# Nanobody variants against a Chloroflexota YlxR domain protein

The target is a YlxR domain-containing protein from Chloroflexota.

Target sequence: MSKAKRKRSGVKHVPMRTCIGTRTQHPKRDMIRLIRTDDGHIVIDLTGKRSGSRGAYLSKSRAAAEQAIKYKRLEAEFGQPVLKEDEEAILAFFSQFD

Starting nanobody (VHH): EVQLVESGGGLVQPGGSLRLSCAASGFDFNLSVLSWVRQAPGKGLEWIGRITFDGNTNYNPSLKSLVTISRDNSKNTLYLQMNSLRAEDTATYYCARDQYYSLYVIPGNLGDLDVWGQGTTVTVSS

Co-folded model of the target and the binder:
């Protein structure tokens, strides 16, 4: 928050992102971020610390991950094929939701 | 503030056992991947193993018979059980949080551990 006083009207308080699996919008804080690592893996970014990296977001549901994989939206978002082991890890992580 | 605080170190005789604890705060422990790492005096860092949020473990093959990693998500606590300790197990032991979840990785690069505790020292001496 800057020290300058902000006008009351028009201030957005909650960042929103589109889930690439379901194509629905959710608060960023309620979503899981995926990133590409330097060695070409697509992984779940547990900490959110890597600024400047291309990120994609999935809502916290098993269906979101399944749809993103089914429709190749990870590949489209990151511009590369997604390794089978990375898909397996993503599905394993998201199985805890629902 | 994200914190990891190790405890349970001390002096132990060869052949003994010791359980270290790591208390975590400031992040969602239930979605975390955590590692134990050690550093013997004058040596480099040696990864011991990791545990995922759901209890899956991977161990350094050279240490897997001597250690067990566990977690208690209700207490936000990570544990390292060490058995049959020898002088070469003398080290500072750290817990650390992994930036990423994947199934493929024993971390080949400790640089993926983004938050470290300050360490607890274990001395194995007769």
């Amino acid at each position: 928050m800057s020290k300058a006083k902000r006008k009351r009207s028009g201030v957005k308080h909650v960042p929103m992102r589109t889930c690439i699996g379901t194509r629905t919008q959710h608060p960023k804080r309620d979503m899981i971020r995926l990133i590409r690592t330097d060695d070409g893996h697509i992984v779940i970014d547990l900490t959110g610390k890597r600024s400047g990296s291309r990120g994609a977001y999935l809502s916290k549901s098993r269906a979101a991950a399944e749809q993103a994989i089914k429709y190749k939206r990870l590949e489209a978002e990151f511009g590369q094929p997604v390794l089978k082991e990375d898909e397996e890890a993503i599905l394993a992580f998201f199985s805890q939701f629902d | 503030e994200v914190q990891l605080v190790e405890s349970g170190g001390g002096l132990v005789q060869p052949g003994g056992s010791l359980r270290l604890s790591c208390a975590a705060s400031g992040f969602d422990f239930n979605l975390s991947v955590l590692s134990w790492v050690r550093q013997a005096p004058g040596k480099g860092l040696e990864w011991i193993g990791r545990i995922t949020f759901d209890g899956n473990t991977n161990y350094n093959p050279s240490l897997k018979s001597l250690v067990t990693i566990s977690r208690d998500n209700s207490k936000n606590t990570l544990y390292l059980q060490m058995n049959s300790l020898r002088a070469e197990d003398t080290a500072t032991y750290y817990c650390a949080r992994d930036q990423y979840y994947s199934l493929y990785v024993i971390p080949g690069n400790l640089g993926d551990l983004d938050v470290w505790g300050q360490g607890t020292t274990v001395t194995v001496s007769s």

The site on the target combines a strand running through H41, V43 and I44 with a helix face bearing E85, A89, A92 and F93. Flanking loops contribute D39 at one end of the strand and L46, T47, K49 and R50 at the other. Numbering is sequential along each chain and follows no antibody scheme.

Nothing here has been assayed: all structures and binding effects are computed. Each variant is made from, and compared with, the best design so far, called the working design.

## CDR3 along the target strand

Q99F/Y100T changes adjacent CDR3 residues. Binder Q99 shares a backbone hydrogen bond with target L46 and touches T47, while binder Y100 covers target I35, V43 and D45. The variant shows much poorer predicted binding and is dropped. It has no reliable modelled placement, so contacts cannot tell whether the ring added at 99 or the ring removed at 100 is responsible.

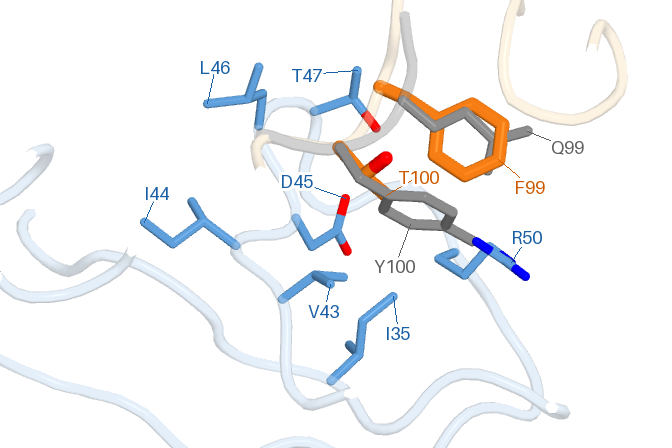
Q99F/Y100T near target I35, V43, D45, L46 and T47, with old side chains gray, new ones orange and target residues blue. Dashes in these pictures mark polar contacts in a single prediction; the discussion ignores those that don't recur across predictions.

Q99L alone replaces the glutamine beside target L46 and T47. Relative to the working design, it weakens the predicted association and is not kept. The binding geometry is uncertain, but a branched, nonpolar side chain may fit poorly beside this polar loop.

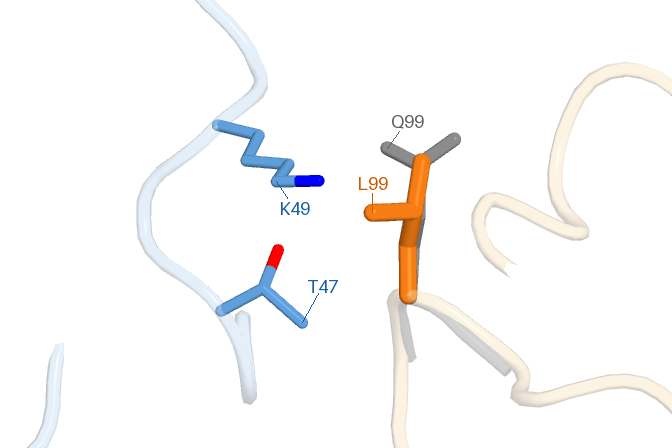
Q99L beside target T47 and K49.

Y104R replaces a CDR3 tyrosine resting on target H41 and V43. With this mutation, the modelled association seems to improve greatly, and the variant becomes the working design. R104 forms a salt bridge with target D39, hydrogen bonds to H41 and contacts E85, while binder F53 shifts from target Q96 to A92. A long, positive side chain probably suits this acidic corner better than a neutral ring.

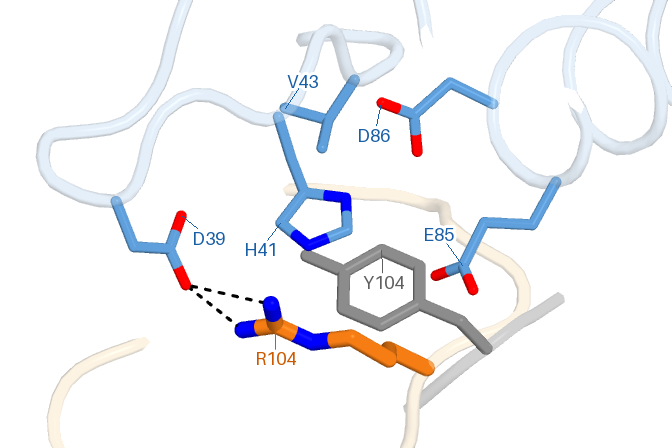
Y104R among target D39, H41, V43, E85 and D86.

Y100Q/R104Y removes the ring lying over target I35, V43, D45 and R50, along with the arginine paired with target D39. The variant shows far poorer computed binding. Q100 touches target V43 and hydrogen bonds to R50, while Y104 contacts only target E85. Undoing Y104R could account for the drop, leaving the effect of glutamine unclear.

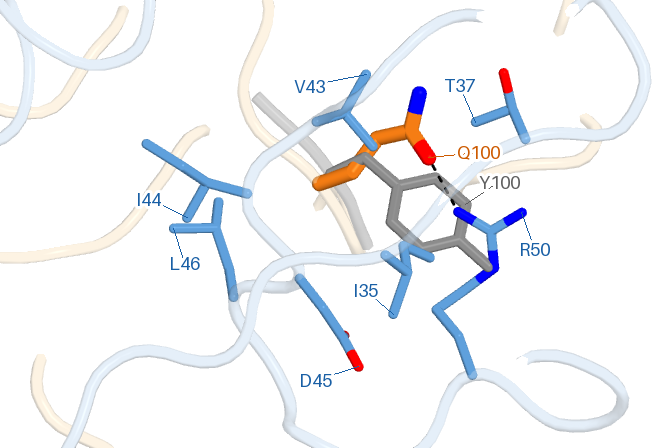
Y100Q near target I35, V43, D45 and R50.

Q99A/Y101F trims the residue backbone-bonded to target L46 and removes the hydroxyl from binder Y101, which bonds to the backbone of target I44 and sits among I44, L46, A89 and F93. Relative to the working design, the pair strengthens the predicted association, and both mutations are carried forward. The contacts are unchanged and do not explain the gain. Phenylalanine may avoid burying a hydroxyl in a nonpolar pocket, and alanine may ease crowding, but neither is tested alone.

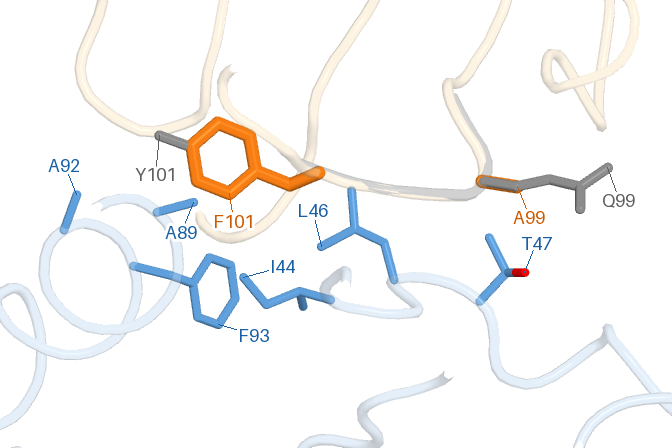
Q99A/Y101F with target I44, L46, T47, A89, A92 and F93.

## Where the strand meets the helix

Y100N/L103I alters two CDR3 residues. Y100 spans target I35, V43 and D45 and now hydrogen bonds to R50, while L103 leans on E88 and A89 of the target helix. With these mutations, the predicted association seems to deteriorate sharply. No dependable pose emerges; lost strand coverage and a poorer fit of isoleucine against the helix are both possible causes.

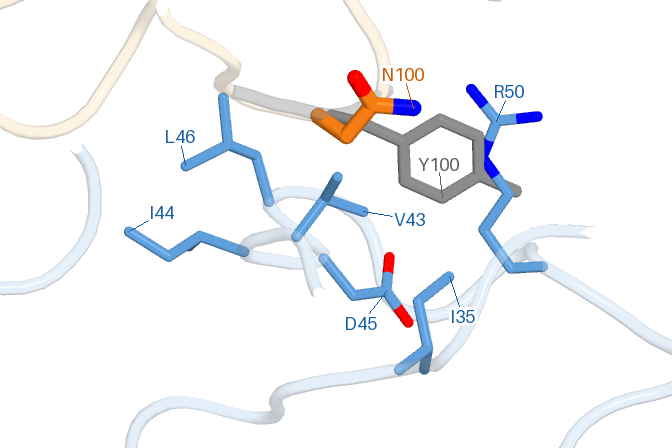
Y100N near target I35, V43, D45 and R50.

F101Y/R104Y restores two tyrosines, replacing the phenylalanine in the nonpolar pocket and the arginine bonded to target D39 and H41. The variant shows much poorer predicted binding. Y101 keeps the pocket contacts, but Y104 merely rests on target H41. Loss of the arginine's salt bridge and hydrogen bond is the likeliest cause, though the hydroxyl at 101 may contribute.

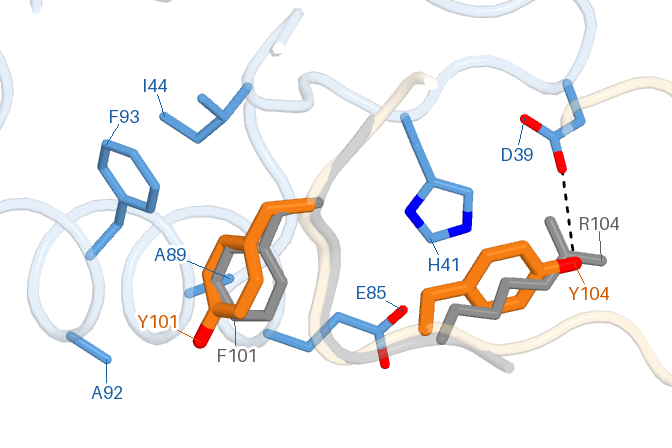
F101Y/R104Y with target D39, H41, I44, E85, A89 and F93.

## The basic loop and its surroundings

R97N/Y100T replaces a CDR3 arginine that touches target T47 close to the positive K49, and the tyrosine spanning target I35, V43, D45 and R50. Relative to the working design, the pair strengthens the computed association, and both mutations stay. N97 only grazes target T47, and T100 contacts just V43. However, binder A99 gains a backbone hydrogen bond with target T47 and a contact with K49, and the backbone of binder G111 also bonds to that lysine.

Relief of charge repulsion may let CDR3 settle against the loop, although the two mutations are not separated. The ring at 100 appears dispensable in this setting, which casts suspicion on Q99F in the first variant.

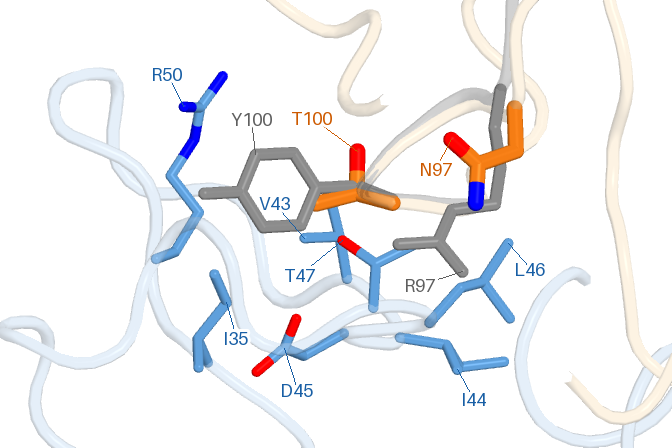
R97N/Y100T near target I35, V43, D45, T47 and R50.

F53T/A99N changes the CDR2 phenylalanine lying on target A92 and F93, and the alanine held against target L46, T47 and K49. With this pair, the modelled association seems to deteriorate severely. The binder cannot be placed with confidence. Threonine may cover too little of the helix, and asparagine may crowd the loop.

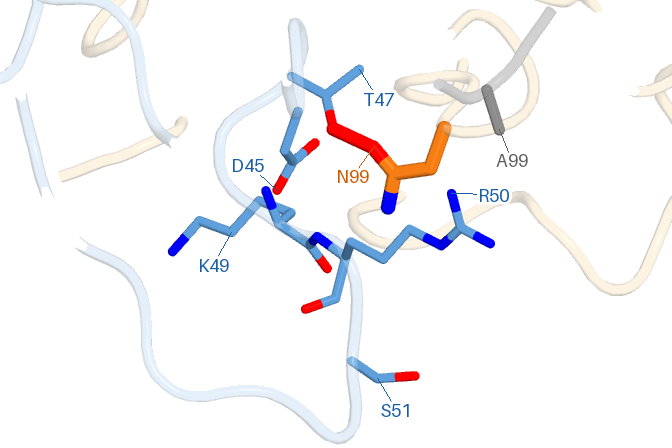
A99N beside target D45, T47, K49, R50 and S51.

A99L/F101Y enlarges that same loop-facing alanine and adds a hydroxyl to the ring among target I44, L46, A89 and F93. The variant shows poorer predicted binding. Y101 retains its contacts, but L99 loses the backbone bond to target T47. Binder G111 and L113 lose their backbone bonds to target K49, which instead forms a salt bridge with binder D114. Together with Q99L, this suggests that leucine obstructs a close fit to the loop.

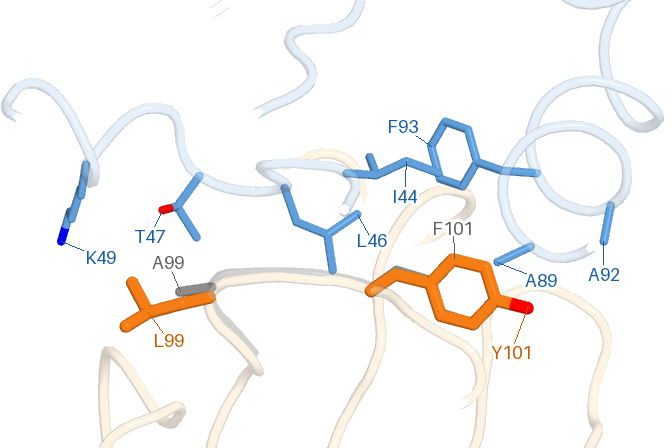
A99L/F101Y with target I44, L46, T47, K49, A89 and F93.

## The nonpolar pocket and its charged flanks

F101I/D114S replaces the pocket phenylalanine and a CDR3 aspartate that hydrogen bonds to target T47 and touches K49. Relative to the working design, it greatly weakens the predicted association. No trustworthy pose is available to apportion the loss. Isoleucine is hydrophobic but may not fill the space occupied by a flat ring, and serine gives up a negative charge near the basic loop.

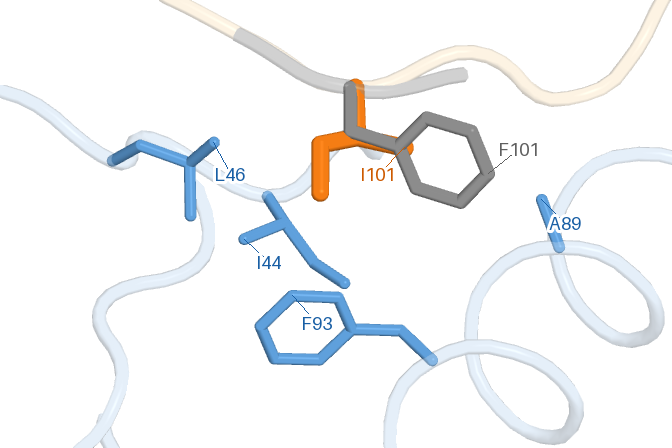
F101I among target I44, L46, A89 and F93.

N97R/R104Y reverts the asparagine just within reach of target T47 and the arginine that now bridges target D39 and E85 while bonding to H41. With these reversions, the computed association seems to deteriorate. Y104 keeps only a contact with target H41. R97 lies against target T47 again, and binder A99, G111 and L113 all lose their hold on target K49. Poorer charge matching at both ends of the site is a plausible explanation.

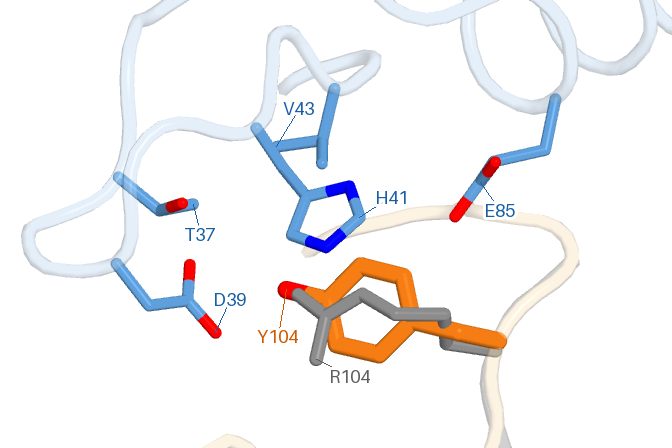
R104Y near target T37, D39, H41, V43 and E85.

N30S/F101V changes a CDR1 asparagine that brushes target Q96 and the ring seated among target I44, L46, A89 and F93. The variant shows far poorer predicted binding. S30 remains peripheral. V101 keeps the backbone bond to target I44 but no longer reaches A89, and binder S102 loses contact with target V43. An underfilled pocket is the likelier cause, consistent with the variant containing F101I.

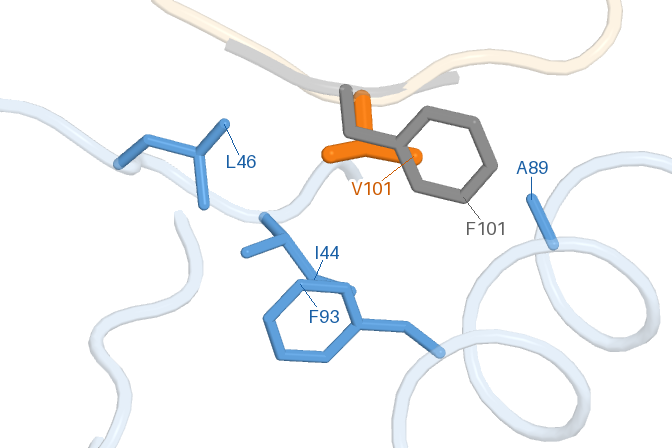
F101V among target I44, L46, A89 and F93.

R104K/D114S replaces the arginine engaging target D39, H41 and E85, and the aspartate against target T47 and K49. Relative to the working design, the pair weakens the modelled association. K104 only skims target E85, while S114 hydrogen bonds to target K49 in place of T47. Positive charge alone may be insufficient at 104, where arginine's broad guanidinium group can engage several partners, but D114S could share the cost.

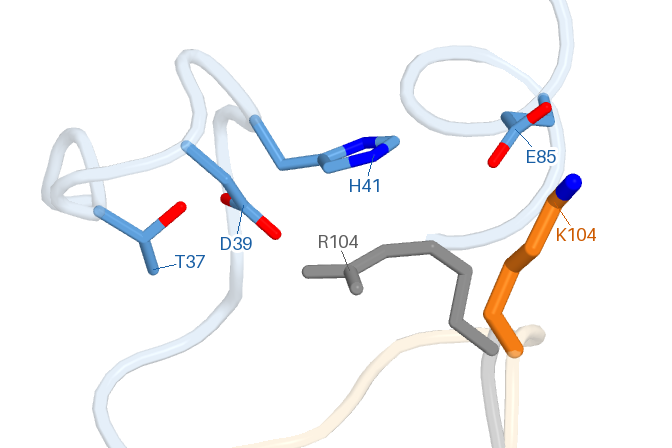
R104K near target T37, D39, H41 and E85.

A99E/R104Y puts an acid in place of the alanine beside target L46, T47 and K49, and removes the arginine from the acidic corner. With this pair, the predicted association seems to deteriorate. E99 keeps its backbone bonds and gains a salt bridge with target R50, and binder D114 gains one with target K49. Yet binder G111 and L113 release that lysine, and Y104 touches only target H41. The new charge pairs apparently fail to offset these losses; the effect of glutamate alone is unknown.

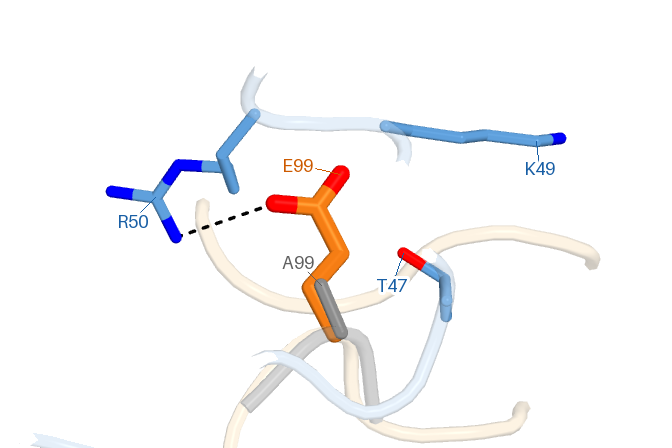
A99E beside target T47, K49 and R50.

## The helix face and the rim

F53D puts a carboxylate where the CDR2 ring covers target A92 and F93. The variant shows much poorer computed binding. Its pose is unresolved, but this single mutation isolates position 53. Aspartate probably sacrifices hydrophobic packing and is costly to strip of water against a nonpolar patch.

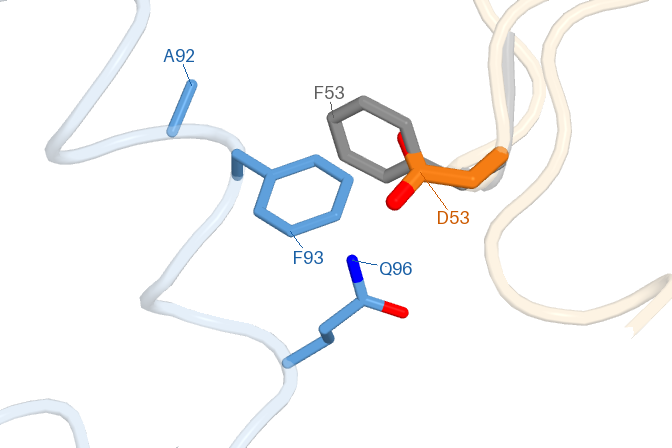
F53D laid onto the earlier design's pose, with target A92, F93 and Q96.

N30V/G111L changes the asparagine at the edge of target Q96 and a CDR3 glycine whose backbone bonds to target K49 and R50. Relative to the working design, it leaves the predicted association about the same and is not adopted. V30 still scarcely reaches target Q96, and L111 keeps the bond to target K49 while losing that to R50. Both positions may be tolerant because their side chains contribute little to the interface.

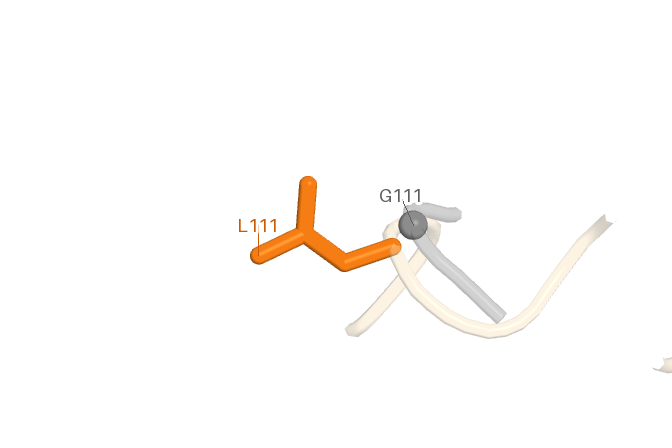
G111L, with no target residue close enough to be drawn.

## The whole interface

The best design overall carries R97N/Q99A/Y100T/Y101F/Y104R. It is predicted to bind far better than the start, and its interface is modelled with confidence.

Final sequence: EVQLVESGGGLVQPGGSLRLSCAASGFDFNLSVLSWVRQAPGKGLEWIGRITFDGNTNYNPSLKSLVTISRDNSKNTLYLQMNSLRAEDTATYYCANDATFSLRVIPGNLGDLDVWGQGTTVTVSS

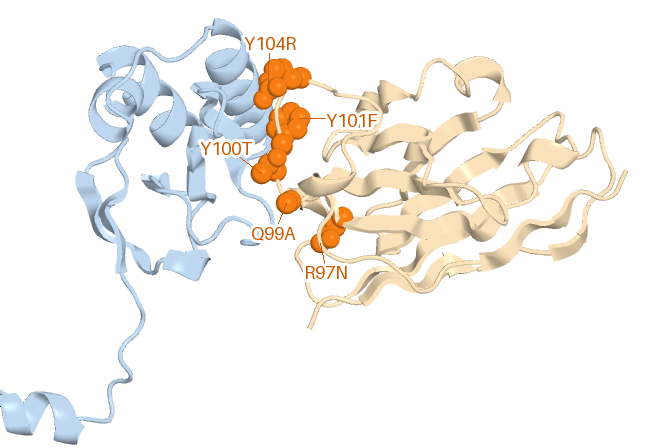
The final complex, with the target pale blue, the binder pale orange and side chains that differ from the start as orange spheres.

The predictions favor a hydrophobic center with well-matched charges on either side. Phenylalanine at binder 101 fills the pocket between the target's strand and helix, and phenylalanine at 53 covers target A92 and F93, supported by binder L31, V33 and L103. At the acidic corner formed around target D39 and E85, the preferred residue is arginine at 104, the only gain traced to a single mutation.

Near target K49 and R50, the predictions favor a close backbone fit, with neutral asparagine at binder 97, small alanine at 99 and threonine accepted at 100, although each enters as part of a pair. Binder D112 and D114 supply acidic partners for this loop, and positions 30 and 111 appear to allow some variation.

The predictions argue against small polar or acidic residues at 53, leucine at 99 and tyrosine at 104. With less certainty, because the evidence comes from paired mutations, they also disfavor smaller aliphatic side chains or a hydroxyl at 101, other bulky residues at 99, lysine at 104, serine at 114 and a positive charge at 97.